# Editing a nanobody against an NYN domain-containing protein

Target, from a Pseudomonadota NYN domain-containing protein: MAKIDNKPTPTPISTPDEKSPSTVTYRDLAFKSRTLVLADGRNFAVAQGRIQTGDSALIAFLEKHPEFQREFDSAAGA

Starting nanobody (VHH): QVQLVESGGGLVQAEGSLRLSCLVSGDTSYKGVMGWYRQAPGKQREFVARIYEYGDTDYADSVRGRFTISKDNSKKTLYLQMGSLQPEDTAVYYCRLYYKYTYWGQGTQVTVSS

Here is the predicted structure of the unmutated complex.
Amino acid sequence: MAKIDNKPTPTPISTPDEKSPSTVTYRDLAFKSRTLVLADGRNFAVAQGRIQTGDSALIAFLEKHPEFQREFDSAAGA
Amino acid sequence: QVQLVESGGGLVQAEGSLRLSCLVSGDTSYKGVMGWYRQAPGKQREFVARIYEYGDTDYADSVRGRFTISKDNSKKTLYLQMGSLQPEDTAVYYCRLYYKYTYWGQGTQVTVSS
């Protein structure tokens, strides 16, 4: 096991809407590291094959992106 | 529809080398993140190495510099070259493919004698 992800994400609130944002993790199947640029000009980093976010625009982007899959936590990083 | 078959395990002396192979079968089975994991008796299965679709690699700290993951797309085969083996590397080694679902092989035993 590599020490790839020792950055615990604060547990935000649930649901994908404004009232309960939570962080979700996506696995990058294609690259270990890259920068994603959204249409609004913001960028987000993929590190160690993962990206964690509560940002709804990024989540929508990742959900439809064929090279990303949501990782349901089974001890991510373990 | 995806099957993973490991081979290459066995008994080897400390400081020795071994190469594991994992043959992947299925139409779209050779995509996504592939890797090797291992499990010693009484321990949790642990990450060893992974290779991303376009060749990026990642290793557990305990094997970095000693093990090399690679793949041969024409043979649909994932490899793990293991060098400088120590008794602590003794485990069942599993091939993993992560694409939509997680697929595991049945494992191959590696035993490193002192």

The site includes target strand residues R27, D28, R50 and Q69, and target loop residues L29 to K32, Q48, G49, P66 and E67. The nanobody meets it with all three binding loops, CDR1, CDR2 and CDR3. Numbering is sequential along each chain, and residues belong to the nanobody unless labelled as the target's.

All structures and outcomes here are computed, not measured. Each mutant is made from the incumbent, the best design so far, and compared with it.

## Mutant 1

What happens with Y to W at position 52 and D to V at position 56, both in CDR2?

Result: The mutant is inferior by the score and has no reliable pose. Y52 lies against target D28, A30, F31, K32 and G49, while D56 hydrogen-bonds to the backbone of target K32. Valine's side chain cannot make that bond, but the two effects are not separated.

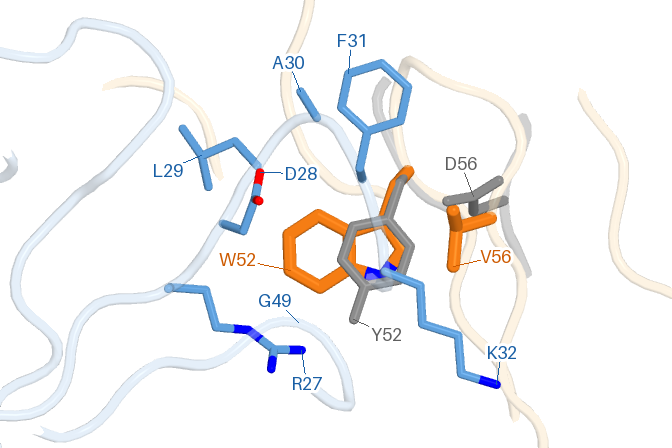
Y to W at position 52 and D to V at position 56 are overlaid on the earlier pose near target D28 to K32, with old side chains gray, new ones orange and target residues blue. Dashes in these pictures mark polar contacts in a single prediction; the text follows the consensus of the predictions, so the two can differ.

## Mutant 2

How does Y to W at position 54, in CDR2, fare?

Result: This edit is predicted to diminish binding. Y54 rests against target A30 and F31, and with tryptophan no dependable pose emerges. The larger ring may not fit that surface.

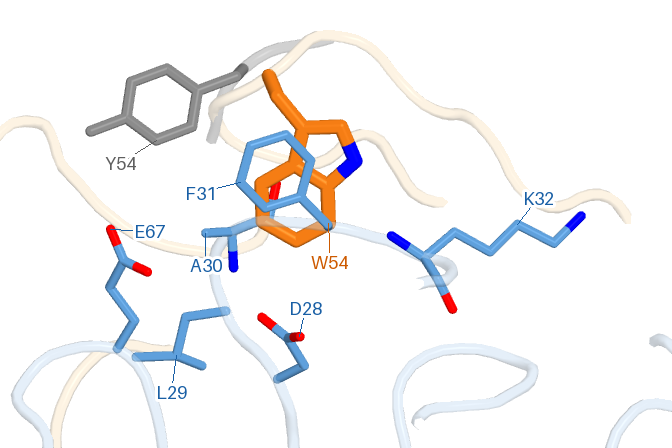
Y to W at position 54 is overlaid on the earlier pose near target A30 and F31.

## Mutant 3

What follows from Y to L at position 59 in CDR2 and Y to K at position 98 in CDR3?

Result: The pair comes out behind in the prediction, its placement uncertain. Y59 has no lasting target contact, whereas Y98 leans on target R27 and L29. Lysine might be repelled by that arginine, though neither edit is tested alone.

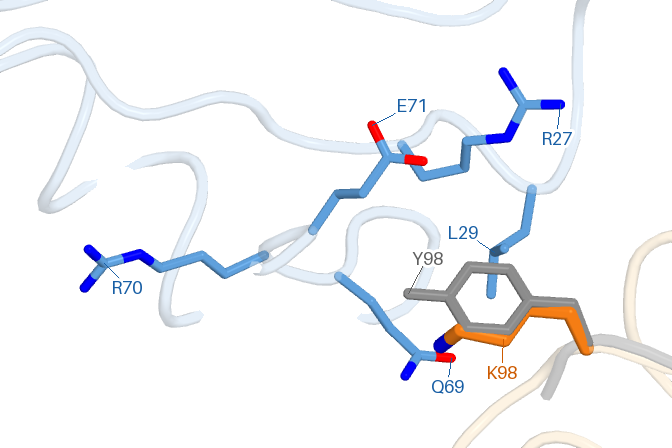
Y to K at position 98 is overlaid on the earlier pose near target R27, L29 and Q69.

## Mutant 4

What about G to D at position 32 in CDR1 with R to F at position 50 in CDR2?

Result: By the score, this mutant is inferior, and it finds no convincing pose. G32 only grazes target L29. The nanobody's R50 touches target R27 and sits near target R50, both positive like itself. Any relief from removing that repulsion may be outweighed by lost packing or by replacing the flexible glycine.

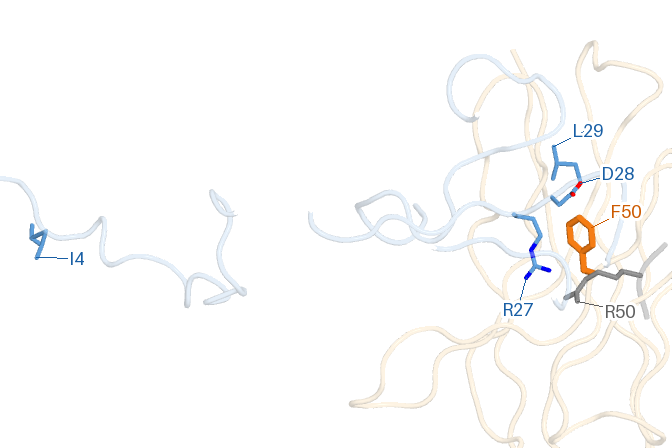
R to F at position 50 is shown near target R27, D28 and L29.

## Mutant 5

How does CDR2 take Y to S at position 52 with Y to W at position 54?

Result: The combination is predicted to diminish binding, and the pose is unreliable. Serine is too small to cover the target surface that Y52 does. However, W54 already falls behind alone, so serine's share is unknown.

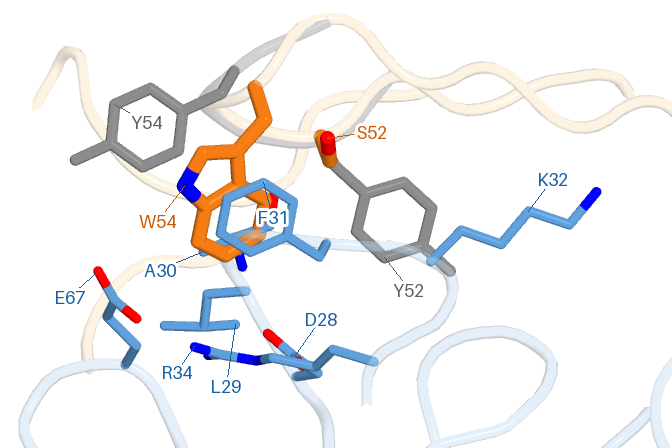
Y to S at position 52 and Y to W at position 54 are overlaid on the earlier pose near target D28 to K32.

## Mutant 6

What does D to E at position 58, in CDR2, do?

Result: The prediction is essentially level, so the incumbent stays. D58 forms a salt bridge with target K32. The longer glutamate still touches that lysine but loses the bridge, while T57 gains a backbone hydrogen bond to it, perhaps compensating.

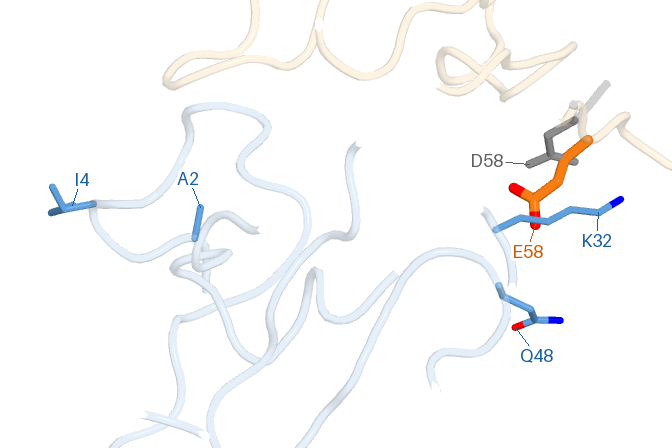
D to E at position 58 is shown near target K32 and Q48.

## Mutant 7

What comes of G to I at position 32 and Y to D at position 52?

Result: This mutant comes out behind in the prediction, with no trustworthy pose. Isoleucine adds bulk near target L29, and aspartate replaces a broadly packed ring with a small charge near target D28. Either could be responsible.

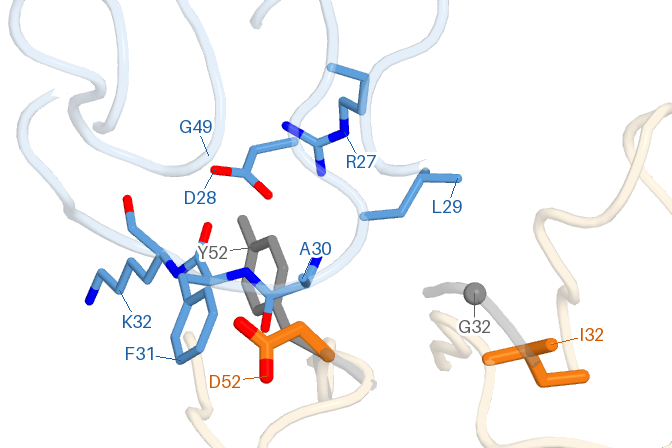
Y to D at position 52 and G to I at position 32 are overlaid on the earlier pose near target D28 to K32.

## Mutant 8

How do R to Y at position 50 and Y to F at position 98 fare together?

Result: They are inferior by the score and leave the pose in doubt. Both original residues touch target R27. Phenylalanine removes only a hydroxyl, so suspicion leans toward position 50, where an aromatic ring again accompanies a loss, but the evidence is indirect.

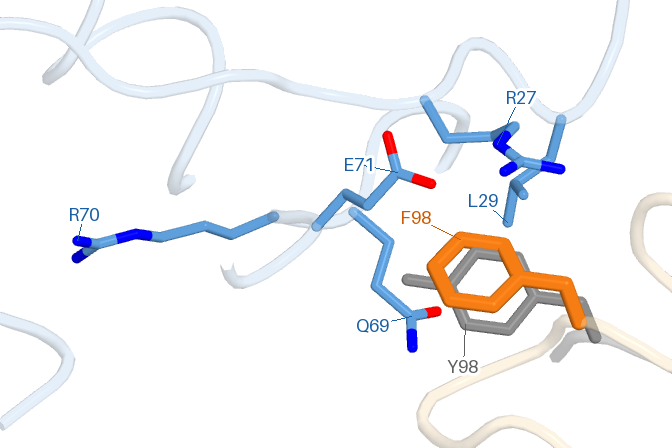
Y to F at position 98 is shown near target R27, L29 and Q69.

## Mutant 9

What if T to S at position 57 accompanies D to E at position 58?

Result: Predicted binding is about unchanged, and neither edit is kept. T57 only brushes target K32, while S57 makes a backbone hydrogen bond to it. E58 again lacks the salt bridge, and Y52 gains a hydrogen bond to target R27. Threonine makes the same backbone bond in mutant 6, so serine is not required for it.

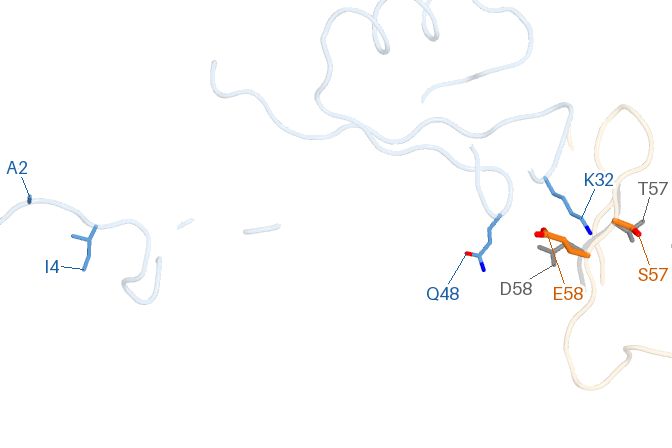
D to E at position 58 and T to S at position 57 are shown near target K32 and Q48.

## Mutant 10

What is the effect of Y to F at position 59?

Result: The score is about even, and the incumbent stands. Neither ring holds a steady contact with the target, which probably explains why the hydroxyl is dispensable.

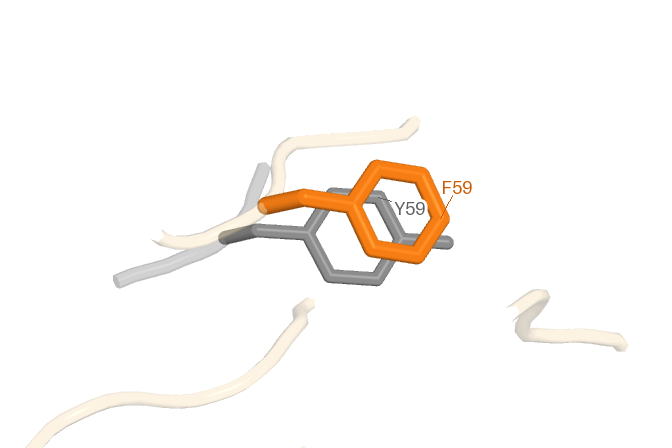
Y to F at position 59 is shown, with no target residue close enough to draw.

## Mutant 11

What happens with D to T at position 58 and Y to M at position 98?

Result: These edits are predicted to diminish binding, and no firm pose is found. Threonine cannot pair its charge with target K32, having none, and methionine replaces the ring against target R27 and L29. Their contributions cannot be told apart.

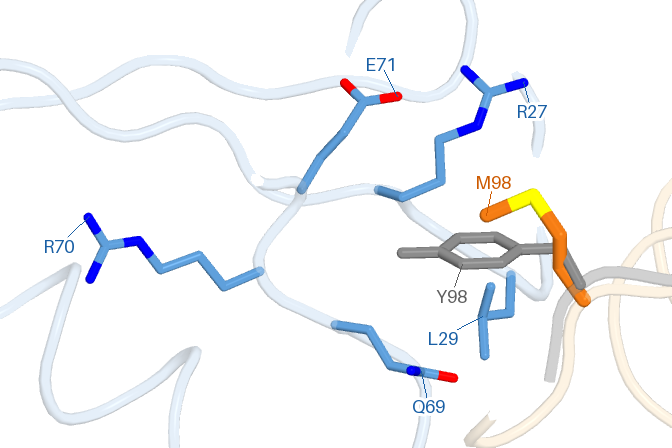
Y to M at position 98 is overlaid on the earlier pose near target R27, L29 and Q69.

## Mutant 12

How does V to L at position 33, in CDR1, fare?

Result: It is far superior by the score and becomes the incumbent. V33 touches target L29, while the longer leucine also reaches target R27, plausibly filling spare room with nonpolar surface. CDR3 adjusts as well: Y98 now meets target Q69, T102 hydrogen-bonds to that glutamine, and Y99 loses its packing against target L29.

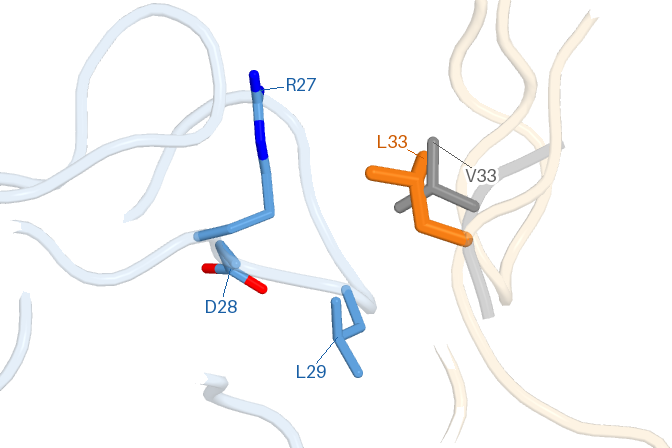
V to L at position 33 is shown near target R27, D28 and L29.

## Mutant 13

What follows from G to L at position 32 and D to S at position 58?

Result: The mutant comes out far behind the L33 incumbent in the prediction, without a credible pose. Serine gives up the salt bridge to target K32, and leucine may crowd the loop near target L29. Either may matter.

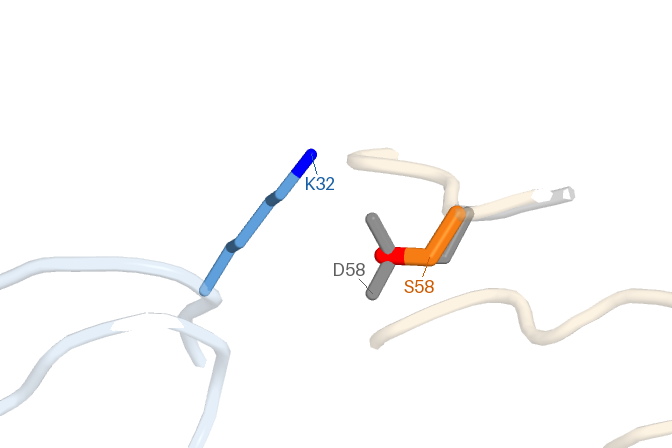
D to S at position 58 is shown near target K32.

## Mutant 14

What does T to I at position 28, in CDR1, do?

Result: The prediction is a near tie, so the edit is dropped. Neither side chain engages the target steadily. Elsewhere, Y52 gains a hydrogen bond to target R27 and K100 loses its backbone bond to target Q69.

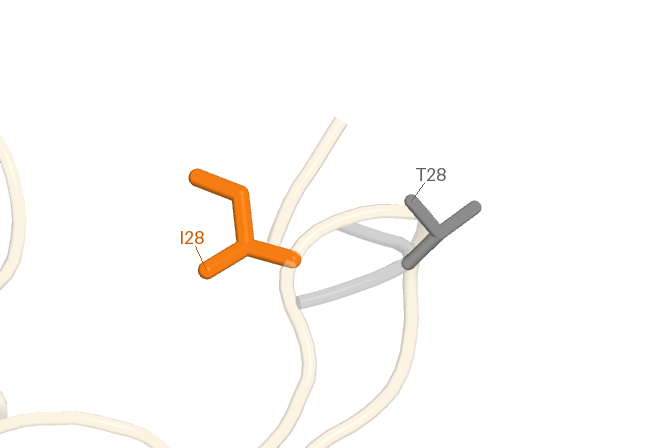
T to I at position 28 is shown, with no target residue close enough to draw.

## Mutant 15

How does Y to W at position 52 fare by itself?

Result: It scores about the same, and tyrosine stays. Tryptophan covers target L29 to K32 and G49, and hydrogen-bonds to the backbone of target D28 and F31. Y54 gains a backbone bond to target A30, but K100 loses its own to target Q69. This tolerance points toward V56 as the problem in mutant 1, although that mutant lacks L33.

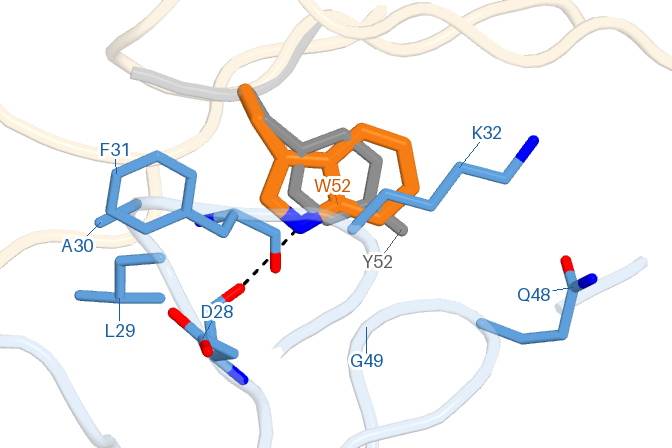
Y to W at position 52 is shown near target D28 to K32 and G49, with the old binder overlaid on the new pose.

## Mutant 16

What about D to W at position 56 with Y to S at position 99 in CDR3?

Result: The pair is predicted to diminish binding sharply, and the pose becomes unreliable. Tryptophan removes the aspartate that bonds to the backbone of target K32, while serine removes a ring that skims target Q69. The blame cannot be assigned.

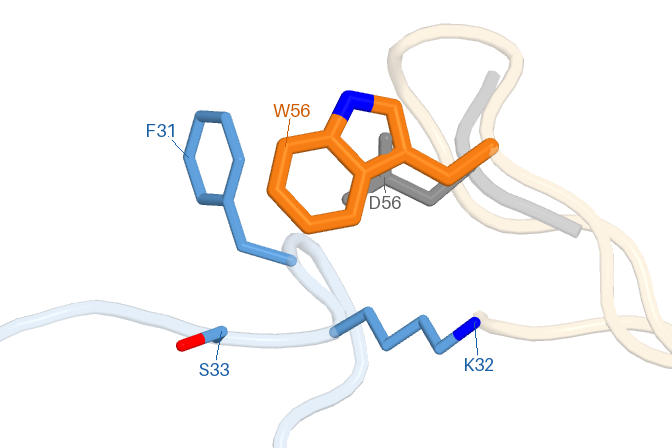
D to W at position 56 is overlaid on the earlier pose near target F31, K32 and S33.

## Mutant 17

How does CDR3 take Y to E at position 98 with Y to G at position 101?

Result: Together they are predicted to boost binding, and both are carried into the new incumbent. The pose shifts. Y98 sits against target R27, L29 and Q69, whereas E98 only brushes them. G101 makes a backbone hydrogen bond to target Q69, which Y101 merely grazes, and Y52 gains a bond to target R27. Glycine may let the backbone approach, and glutamate may suit the nearby arginine, but neither earns the credit alone.

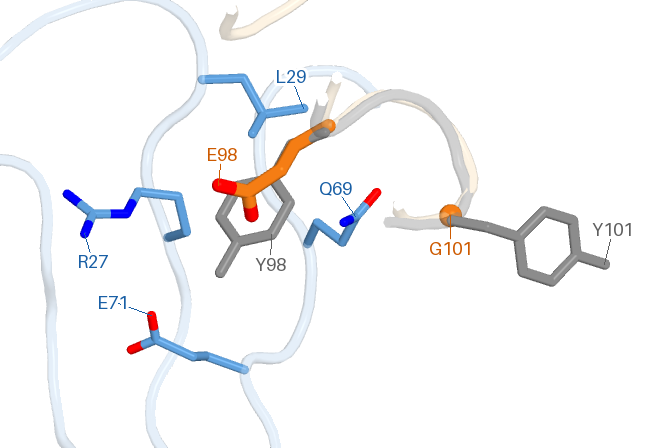
Y to E at position 98 and Y to G at position 101 are shown near target R27, L29 and Q69.

## Mutant 18

What is the effect of D to W at position 58?

Result: By the score it is far inferior, with no secure pose. A bulky neutral ring replaces the salt-bridge partner of target K32. Since glutamate is tolerated without the bridge, lost negative charge or added bulk probably matters more than that particular bond.

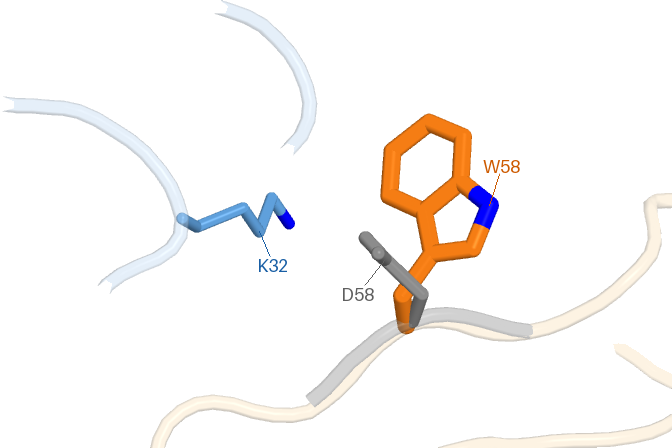
D to W at position 58 is overlaid on the earlier pose near target K32.

## Mutant 19

What does Y to D at position 99 do?

Result: It comes out far behind in the prediction, and the pose moves. Y99 lightly touches target L29, P66 and Q69, while D99 keeps no steady target contact. Such faint contacts do not explain so large a loss; the ring may help shape CDR3.

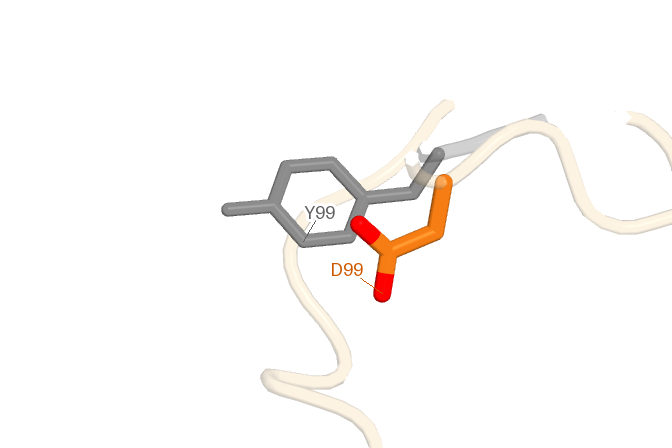
Y to D at position 99 is shown with the old binder overlaid on the new pose and no target residue close enough to draw.

## The final design

The best design is mutant 17: QVQLVESGGGLVQAEGSLRLSCLVSGDTSYKGLMGWYRQAPGKQREFVARIYEYGDTDYADSVRGRFTISKDNSKKTLYLQMGSLQPEDTAVYYCRLEYKGTYWGQGTQVTVSS

It carries V to L at position 33, Y to E at position 98 and Y to G at position 101. It is far superior to the start by the score, though its predicted interface is only moderately confident.

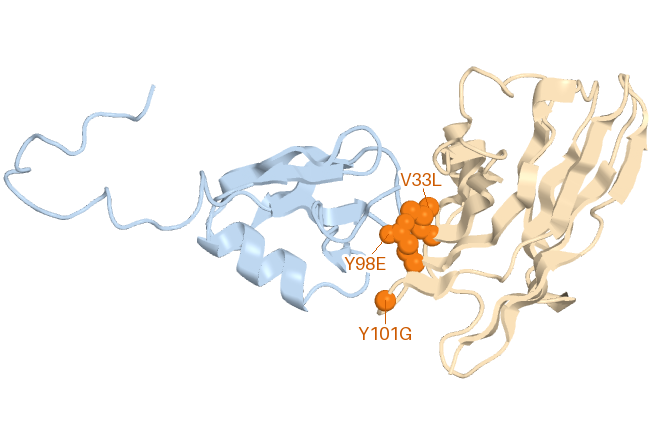
The final complex is shown with the target pale blue, the binder pale orange and side chains that differ from the start as orange spheres.

## What this target wants

The predictions favor leucine at position 33, reaching target R27 and L29. Along target D28 to K32, they favor a large aromatic at position 52, backbone pairing from E53 and tyrosine at position 54. Around target K32, they favor aspartate at position 56, a backbone bond from position 57 and an acidic residue at position 58. Target Q69 takes hydrogen bonds from the K100 and G101 backbones and from T102, with G101 and E98 supported only as a pair.

The edits to avoid on single-edit evidence are tryptophan at position 54 or 58 and aspartate at position 99. Replacing the nanobody's G32, R50 or D56 also accompanies predicted losses, but always alongside another edit, so those warnings are less certain.